Q: The target is a Sel1 repeat-containing protein from Haloactinospora alba.

Target sequence: MTINATQCGHTLTMHIPHNHSPEQSPEPEVEQLYTAANAGGTDAMVSLGLLLGEQDRPTEAEHWWQAAARGGDPAAACNLGNLLHTRGRPKEAEHWLQLAADQGYA

Starting binder: SDEEDSEEDEEELKSMVSDFKKKAKKALKKGGDEKYDALYDVRSEFFKLVQEAPTDSLKEKGLDMLDEYLSMSEEEQEEFAKSD

Backbone model:
């Protein structure tokens, strides 16, 4: 099965936030993301997952994206789905993408 | 001491992994979407235990195990959960 742009919206941009800068090294900003994500902020969870993925920490990225996807965040589900396909878990990827579609497509 | 901490960490990791496998095996018996939701709960619980681990060594070892597991294919994950 192939995940395509019509399912996720923007598969061409599923990695790398465009505004990511080399100047944005580990900082108090990262600590604030952890605080917000632990408090249940899905936007922070998505951002943490992106950061962790860039740091080659996909298991931690997966954790935060799963939490956001269960909260209904479609961007998290898309990012998670792509990660799971890469990790050889396509049936699980389908589950998370379908869950987000059912909740986010109204 | 370093040796004492390492032995305690290894025993604790074995206990955490054994509990993880037991719960994952139970979750794998579920069908469809319920299986993946149950597996998420099991992995999330394990991740939380890793983050709350009393030593940095145990945190690293727990995360390494989870990383190895989540890098497996779905079929390999089932095999892992069923192994002794």
């Amino acid at each position: 099965m192939t995940i395509n742009a019509t399912q996720c919206g923007h598969t061409l941009t599923m990695h790398i936030p465009h505004n990511h800068s080399p100047e944005q090294s580990p900082e108090p900003e990262v600590e604030q993301l952890y605080t917000a994500a632990n408090a249940g902020g899905t936007d922070a969870m998505v951002s943490l997952g992106l950061l962790l993925g860039e740091q080659d920490r996909p298991t931690e990225a997966e954790h935060w994206w799963q939490a956001a996807a269960r909260g209904g965040d479609p961007a998290a589900a898309c990012n998670l789905g792509n990660l799971l396909h890469t990790r050889g878990r396509p049936k699980e990827a389908e589950h998370w993408l379908q869950l987000a579609a059912d909740q986010g497509y109204a | 001491s370093d040796e004492e901490d390492s032995e305690e960490d290894e025993e604790e990791l074995k206990s955490m992994v054994s509990d993880f496998k037991k719960k994952a095996k139970k979750a794998l018996k579920k069908g469809g979407d319920e299986k993946y939701d149950a597996l998420y709960d099991v992995r999330s619980e394990f991740f939380k235990l890793v983050q709350e681990a009393p030593t940095d060594s145990l945190k690293e070892k727990g995360l390494d195990m989870l990383d190895e597991y989540l890098s497996m294919s779905e079929e390999e994950q089932e095999e892992f959960a069923k192994s002794d």

A: Every structure and binding outcome here is predicted, and none is measured.

Q: Does D33->F + Q77->R leave the binder's predicted affinity intact?

A: No, predicted affinity drops sharply. In the parent sequence, binder D33 on helix 2 hydrogen-bonds to target H95, while Q77 on helix 4 only grazes target R89. Phenylalanine cannot make that bond and arginine may repel R89, but the candidate has no reliable pose to check against.

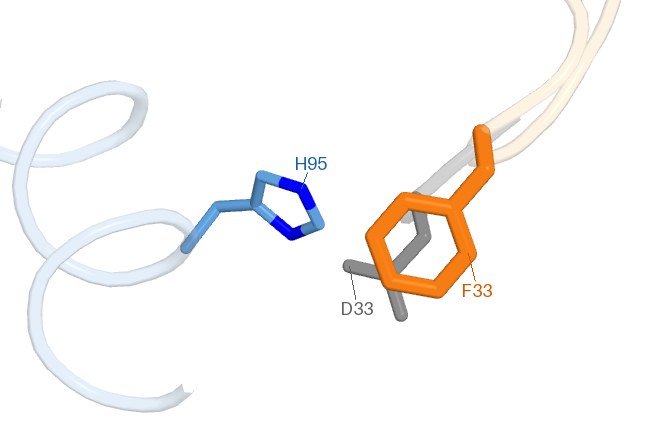
D33->F beside target H95, with the old side chain gray, the new one orange and the target blue. Here and below, any dashes link polar atoms that lie close in one sampled model; the text goes by what most predictions agree on, which may be fewer bonds.

Q: I'd welcome your opinion on whether D33->P + R43->K + L70->N pushes predicted affinity up or down.

A: Neither direction, it seems, so the parent sequence stays. Proline gives up the hydrogen bond to target H95. Lysine on helix 2 keeps arginine's salt bridge to target E92 and adds one to E62, perhaps compensating. Asparagine on helix 3 retains a backbone hydrogen bond to target R89 but loses that to R87.

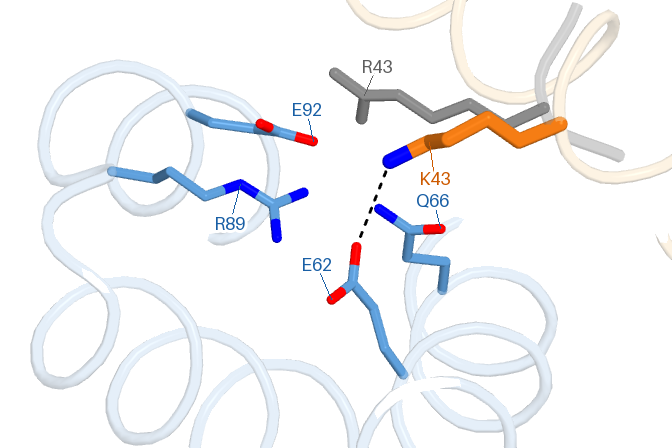
R43->K with target E62, Q66, R89 and E92.

Q: Does F47->D + D67->P + E74->Y weaken the modelled interaction?

A: Yes, greatly, and no dependable pose emerges. Binder F47 on helix 2 normally rests against target E60 and H63, where aspartate could be repelled. Proline removes binder D67's hydrogen bond to target T59 and salt bridge to R87, and may distort helix 3.

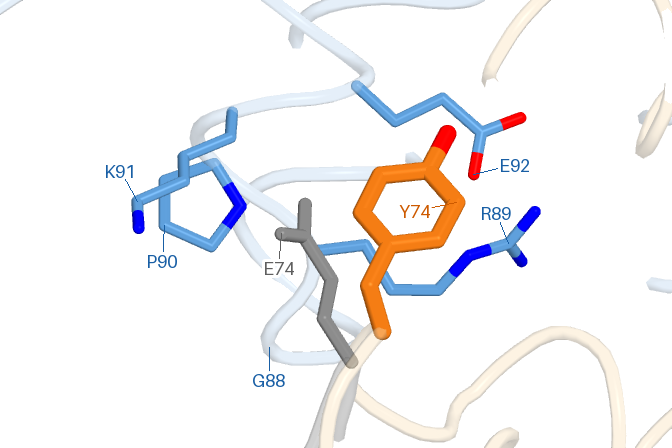
E74->Y laid onto the parent's pose, with target G88 through E92.

Q: How should Y40->D + L70->Q rank against the parent sequence in predicted binding?

A: Level with it, so neither change is kept. Aspartate on helix 2 still touches target Q66, R70 and W96 and adds a hydrogen bond to Q66, suggesting the tyrosine ring is dispensable. Glutamine gains a hydrogen bond to target E62 but loses the backbone bond to R87.

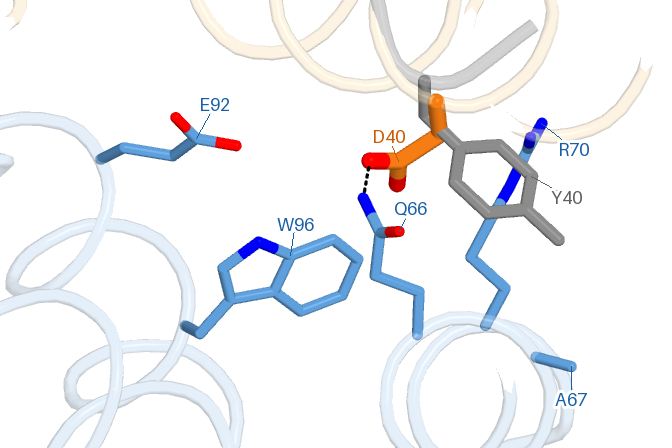
Y40->D with target Q66, R70 and W96.

Q: Would swapping the parent sequence for F47->E + L63->Y + L70->E improve our hit?

A: No, it is a large predicted setback, with no trustworthy placement. Binder F47 and L63, the latter on helix 3, both lie against target E60. The new glutamates would sit near target E60 and E62, so charge repulsion is a plausible cause.

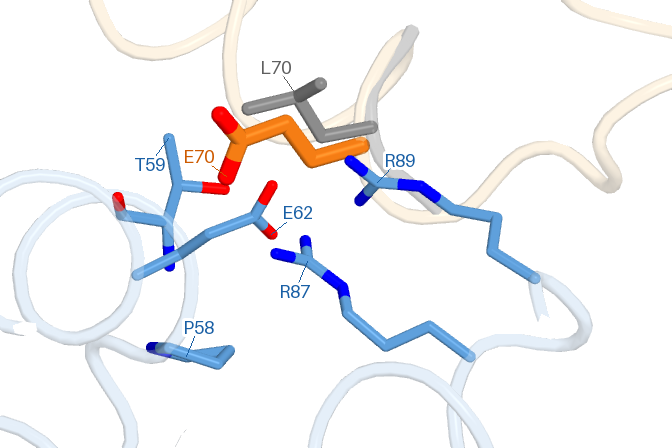
L70->E laid onto the parent's pose, with target T59, E62, R87 and R89.

Q: Can L63->R + L66->Q + E74->Y out-bind the parent sequence in the predictions?

A: No, it falls far short. The helix 3 leucines normally cover target E60 and T59, while binder E74 on helix 4 hydrogen-bonds to the backbone of target K91 and E92. These changes could disrupt both areas, though the new arrangement is too uncertain to tell.

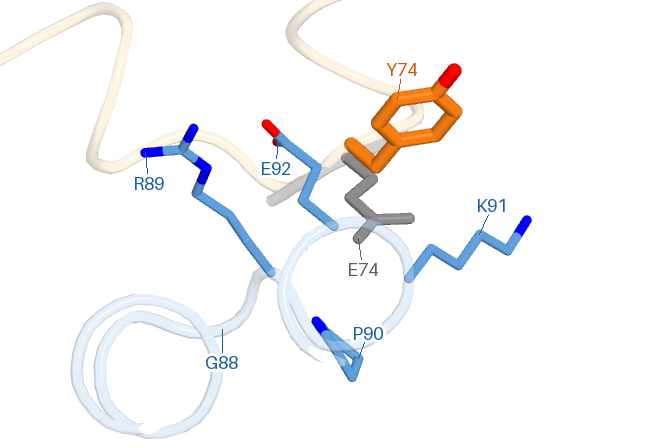
E74->Y with target R89, K91 and E92.

Q: Does D67->Q + L70->E + E74->Y leave expected affinity intact?

A: No, expected affinity drops steeply. Glutamine only brushes target T59 and R87, losing aspartate's hydrogen bond and salt bridge. Binder E70 lands near the like-charged target E62, and Y74 has no lasting contact. A new salt bridge from binder R43 to target E62 apparently cannot make up for this.

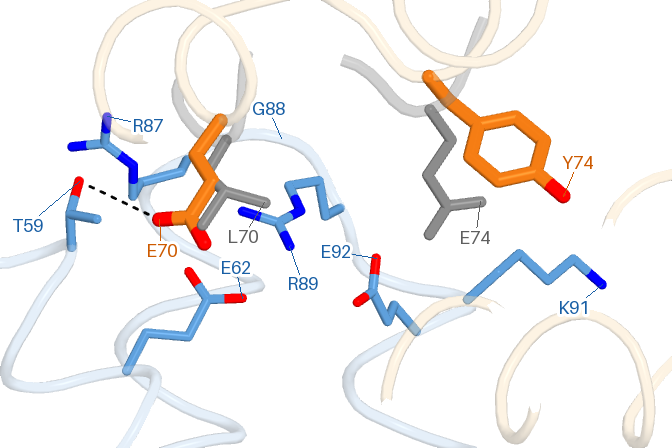
L70->E + E74->Y with target T59, E62, R89, K91 and E92.

Q: Does Y40->F + D67->Y push predicted affinity up or down?

A: Down, by a lot. Phenylalanine keeps the old ring's contacts and adds target A67. Binder Y67 lies against target T59 and E60 without the salt bridge to R87, and binder L63 and L66 lose their packing. That points toward position 67, although neither change is tested alone.

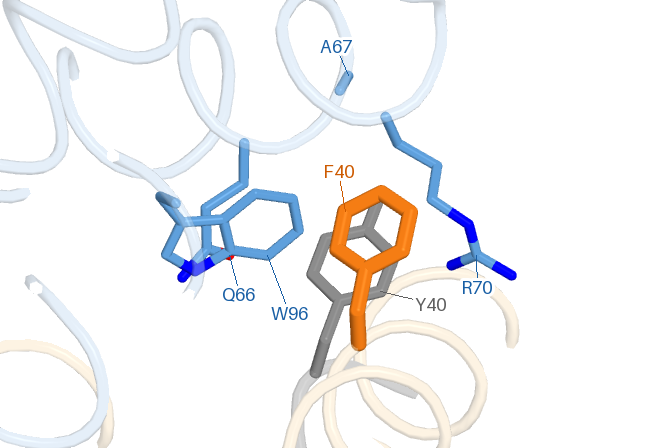
Y40->F with target Q66, A67, R70 and W96.

Q: Does D67->H + S73->L weaken the computed interaction?

A: Yes, severely, leaving no credible pose. Binder S73, in a loop, only skims target R87, G88 and R89, so it has little contact to lose, though leucine might crowd them. Histidine, usually uncharged, is probably a poor substitute for aspartate opposite target R87.

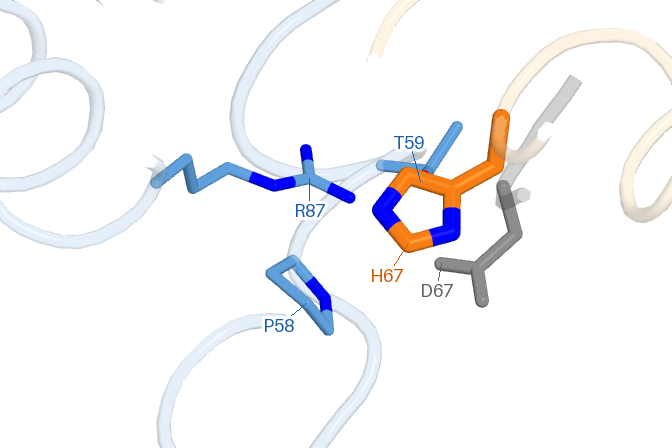
D67->H laid onto the parent's pose, with target P58, T59 and R87.

Q: Where does Y40->A + L70->N + E74->D rank in predicted binding?

A: Above the parent sequence, which it now replaces. Alanine still touches target Q66, R70 and W96, and its backbone hydrogen-bonds to Q66. Binder D37 gains a backbone bond to target R70, and binder R43 a salt bridge to target E62, so helix 2 may be settling closer. Asparagine adds packing against target R89, while the shorter D74 merely grazes target K91. The credit belongs to the changes together.

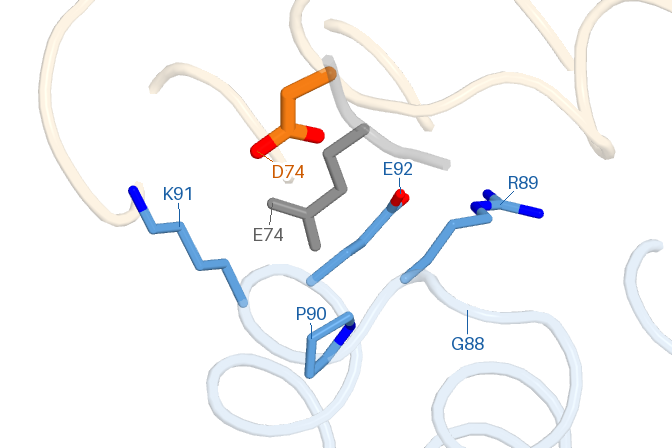
E74->D with target G88 through E92.

Q: Would swapping this new parent sequence for L63->H + D67->W improve our hit?

A: No, the prediction is a major setback, without a convincing complex. Histidine replaces the leucine lying against target E60, and tryptophan puts a bulky neutral ring where aspartate bonds to target T59 and R87. Lost charge pairing and crowding are both plausible.

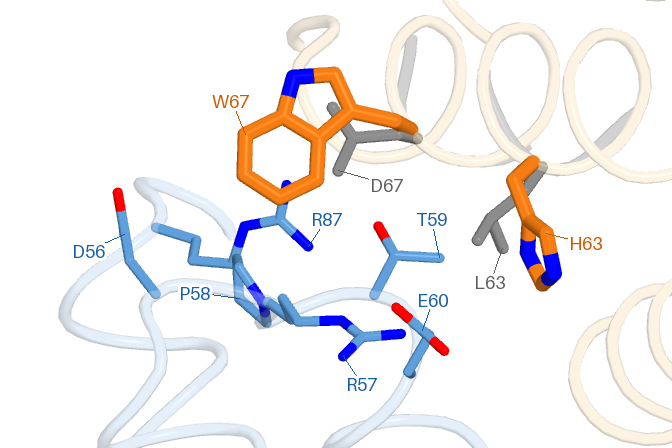
L63->H + D67->W laid onto the parent's pose, with target T59, E60 and R87.

Q: Is A40->L + F47->V + N70->P predicted to out-bind the parent sequence?

A: No, it falls far short and cannot be placed reliably. Leucine may fit poorly against target Q66, R70 and W96, and valine may not reach target E60, H63 and W64 as phenylalanine does. Proline could bend helix 3 where its backbone meets target R89.

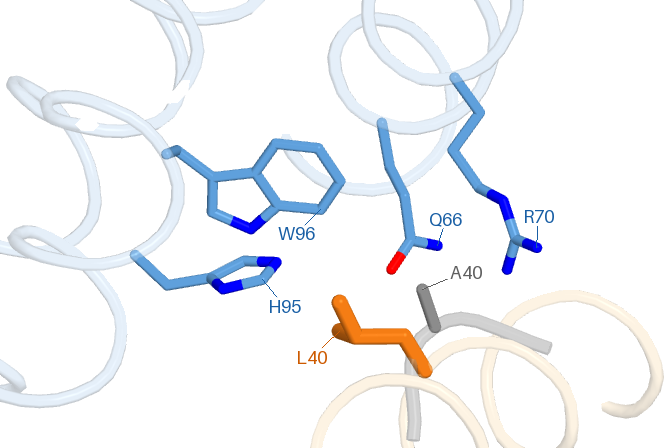
A40->L with target Q66, R70, H95 and W96.

Q: Does R43->Y + F47->Y + E68->K preserve predicted affinity?

A: No, it drops. Binder Y43 reaches the backbone of target T59 and touches H63, but forfeits the salt bridges to target E62 and E92, a likely cost. Hydrogen bonds to target H95 and Q66 also disappear. Binder Y47 keeps phenylalanine's contacts, and position 68 on helix 3 has no steady partner either way.

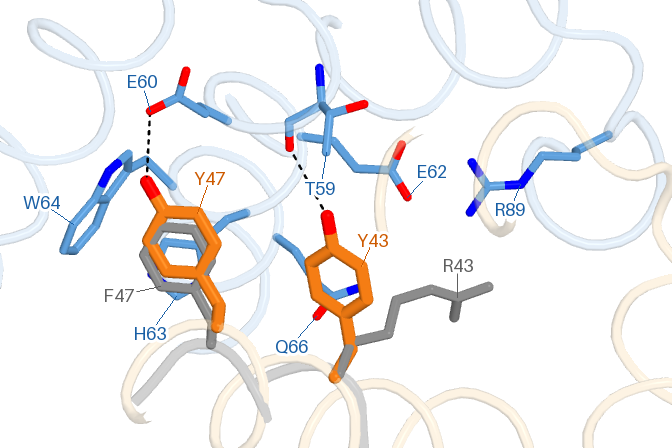
R43->Y + F47->Y with target T59, E60, E62, H63 and W64.

Q: What is your view on whether Y36->H + Q51->N moves expected affinity up or down?

A: Far down. Both positions are on binder helix 2. Histidine still lies against target E92 and H95, as tyrosine does, while the shorter asparagine loses glutamine's hydrogen bond to target N38. These contacts do not readily explain so large a fall.

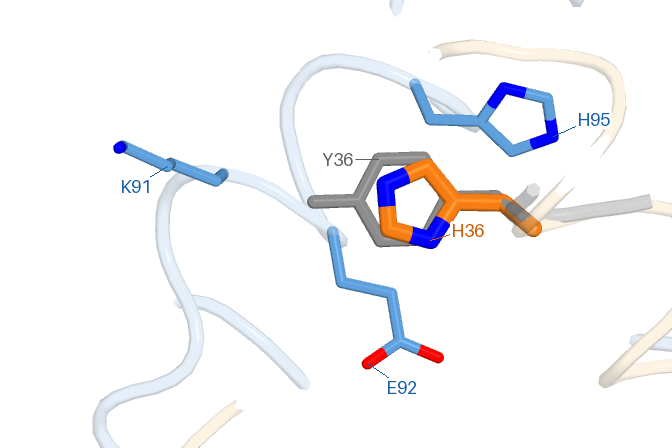
Y36->H with target K91, E92 and H95.

Q: Does D33->E + S44->A + S71->D weaken the modelled interaction?

A: No, it is essentially unaffected, and the parent sequence stays. Glutamate preserves the hydrogen bond to target H95, and alanine on helix 2, like serine, hardly reaches target H63 and Q66. Binder D71 on helix 3 turns a hydrogen bond with target R87 into a salt bridge, with no net benefit to the candidate.

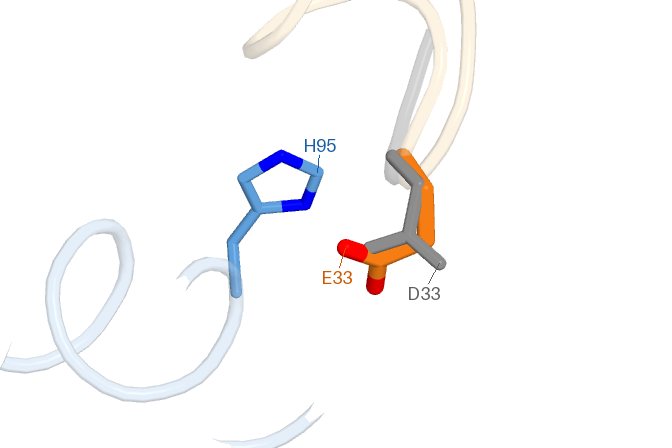
D33->E with target H95.

Q: How should R43->K + K48->S rank in predicted binding?

A: Above the parent sequence, and both changes carry forward. Lysine keeps arginine's salt bridges to target E62 and E92 and remains near the positive R89. Binder position 48 on helix 2 has no persistent contact before or after. Binder D74 gains a backbone-to-backbone hydrogen bond with target G88, but contacts at the changed positions do not explain the improvement.

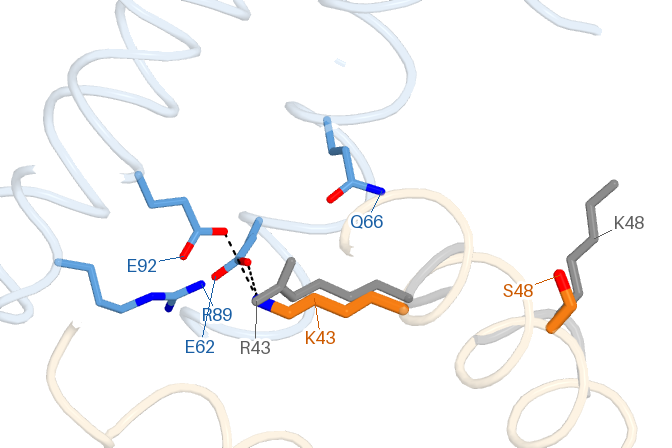
R43->K + K48->S with target E62, Q66, R89 and E92.

Q: Would trading that parent sequence for D33->S + L39->R + D67->H improve our hit?

A: No, predicted binding is much weaker. Serine loses target H95, and arginine on helix 2 loses leucine's faint contact with target E92. Histidine bonds to target E94 instead of T59 and R87, while binder L63 leaves target E60, suggesting that the binder shifts.

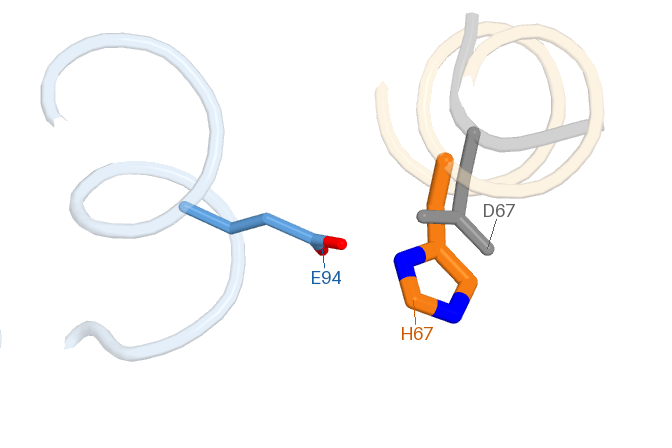
D67->H with target E94, the old binder laid onto the new pose.

Q: Can F47->M + N70->R out-bind the parent sequence, as modelled?

A: No, it falls far short. Methionine keeps contact with target H63 but loses E60. Arginine gains a salt bridge to target E62, yet brings positive charge beside target R89, and binder D74 loses its bond to target G88. Reduced packing and repulsion may outweigh the new bridge.

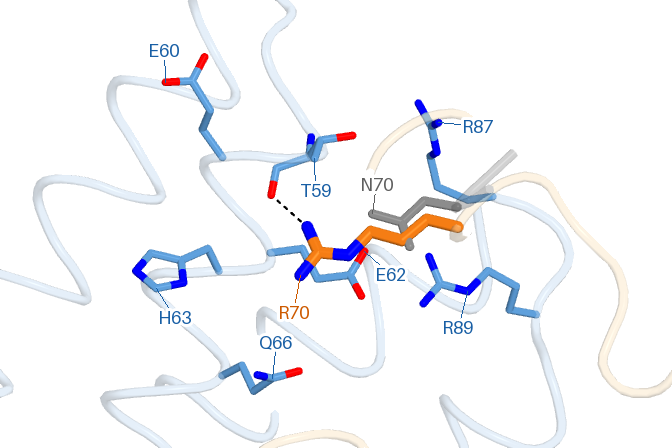
N70->R with target T59, E62, R87 and R89.

Q: Which design is best overall?

A: The one carrying Y40->A + R43->K + K48->S + L70->N + E74->D, which is predicted to bind far better than the start, with a confidently modelled interface.

Its sequence: SDEEDSEEDEEELKSMVSDFKKKAKKALKKGGDEKYDALADVKSEFFSLVQEAPTDSLKEKGLDMLDEYNSMSDEEQEEFAKSD

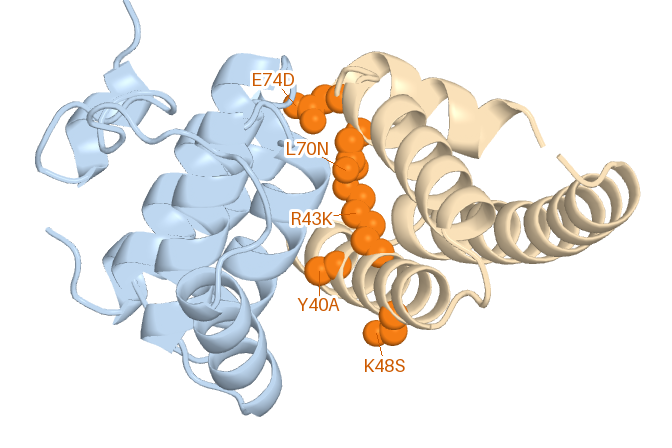
The whole final complex, with the target pale blue, the binder pale orange and side chains that differ from the start as orange spheres.

Q: What does this target want from a binder?

A: On binder helix 2, the predictions favor a positive side chain at 43 between target E62 and E92, phenylalanine at 47 against target E60 and H63, and tyrosine at 36 against target K91, E92 and H95. Alanine suffices at 40, facing target Q66, R70 and W96. Binder D41 pairs with target R70, and binder D33 and D37 bond to target H95, though position 33 tolerates some variety.

On helix 3, they favor aspartate at 67 for target T59 and R87, supported by leucines at 63 and 66. Every candidate replacing binder D67 fares far worse, although always alongside other changes. A neutral amide suits binder position 70, between the oppositely charged target E62 and R89. On helix 4, an acidic residue at 74 suits the backbone around target K91.

The predictions disfavor candidates with charge or proline at binder position 70, tyrosine at 74, or replacements for F47, with the same caution that these changes never come alone. They also suggest that an added salt bridge is seldom worth losing the contacts already in place.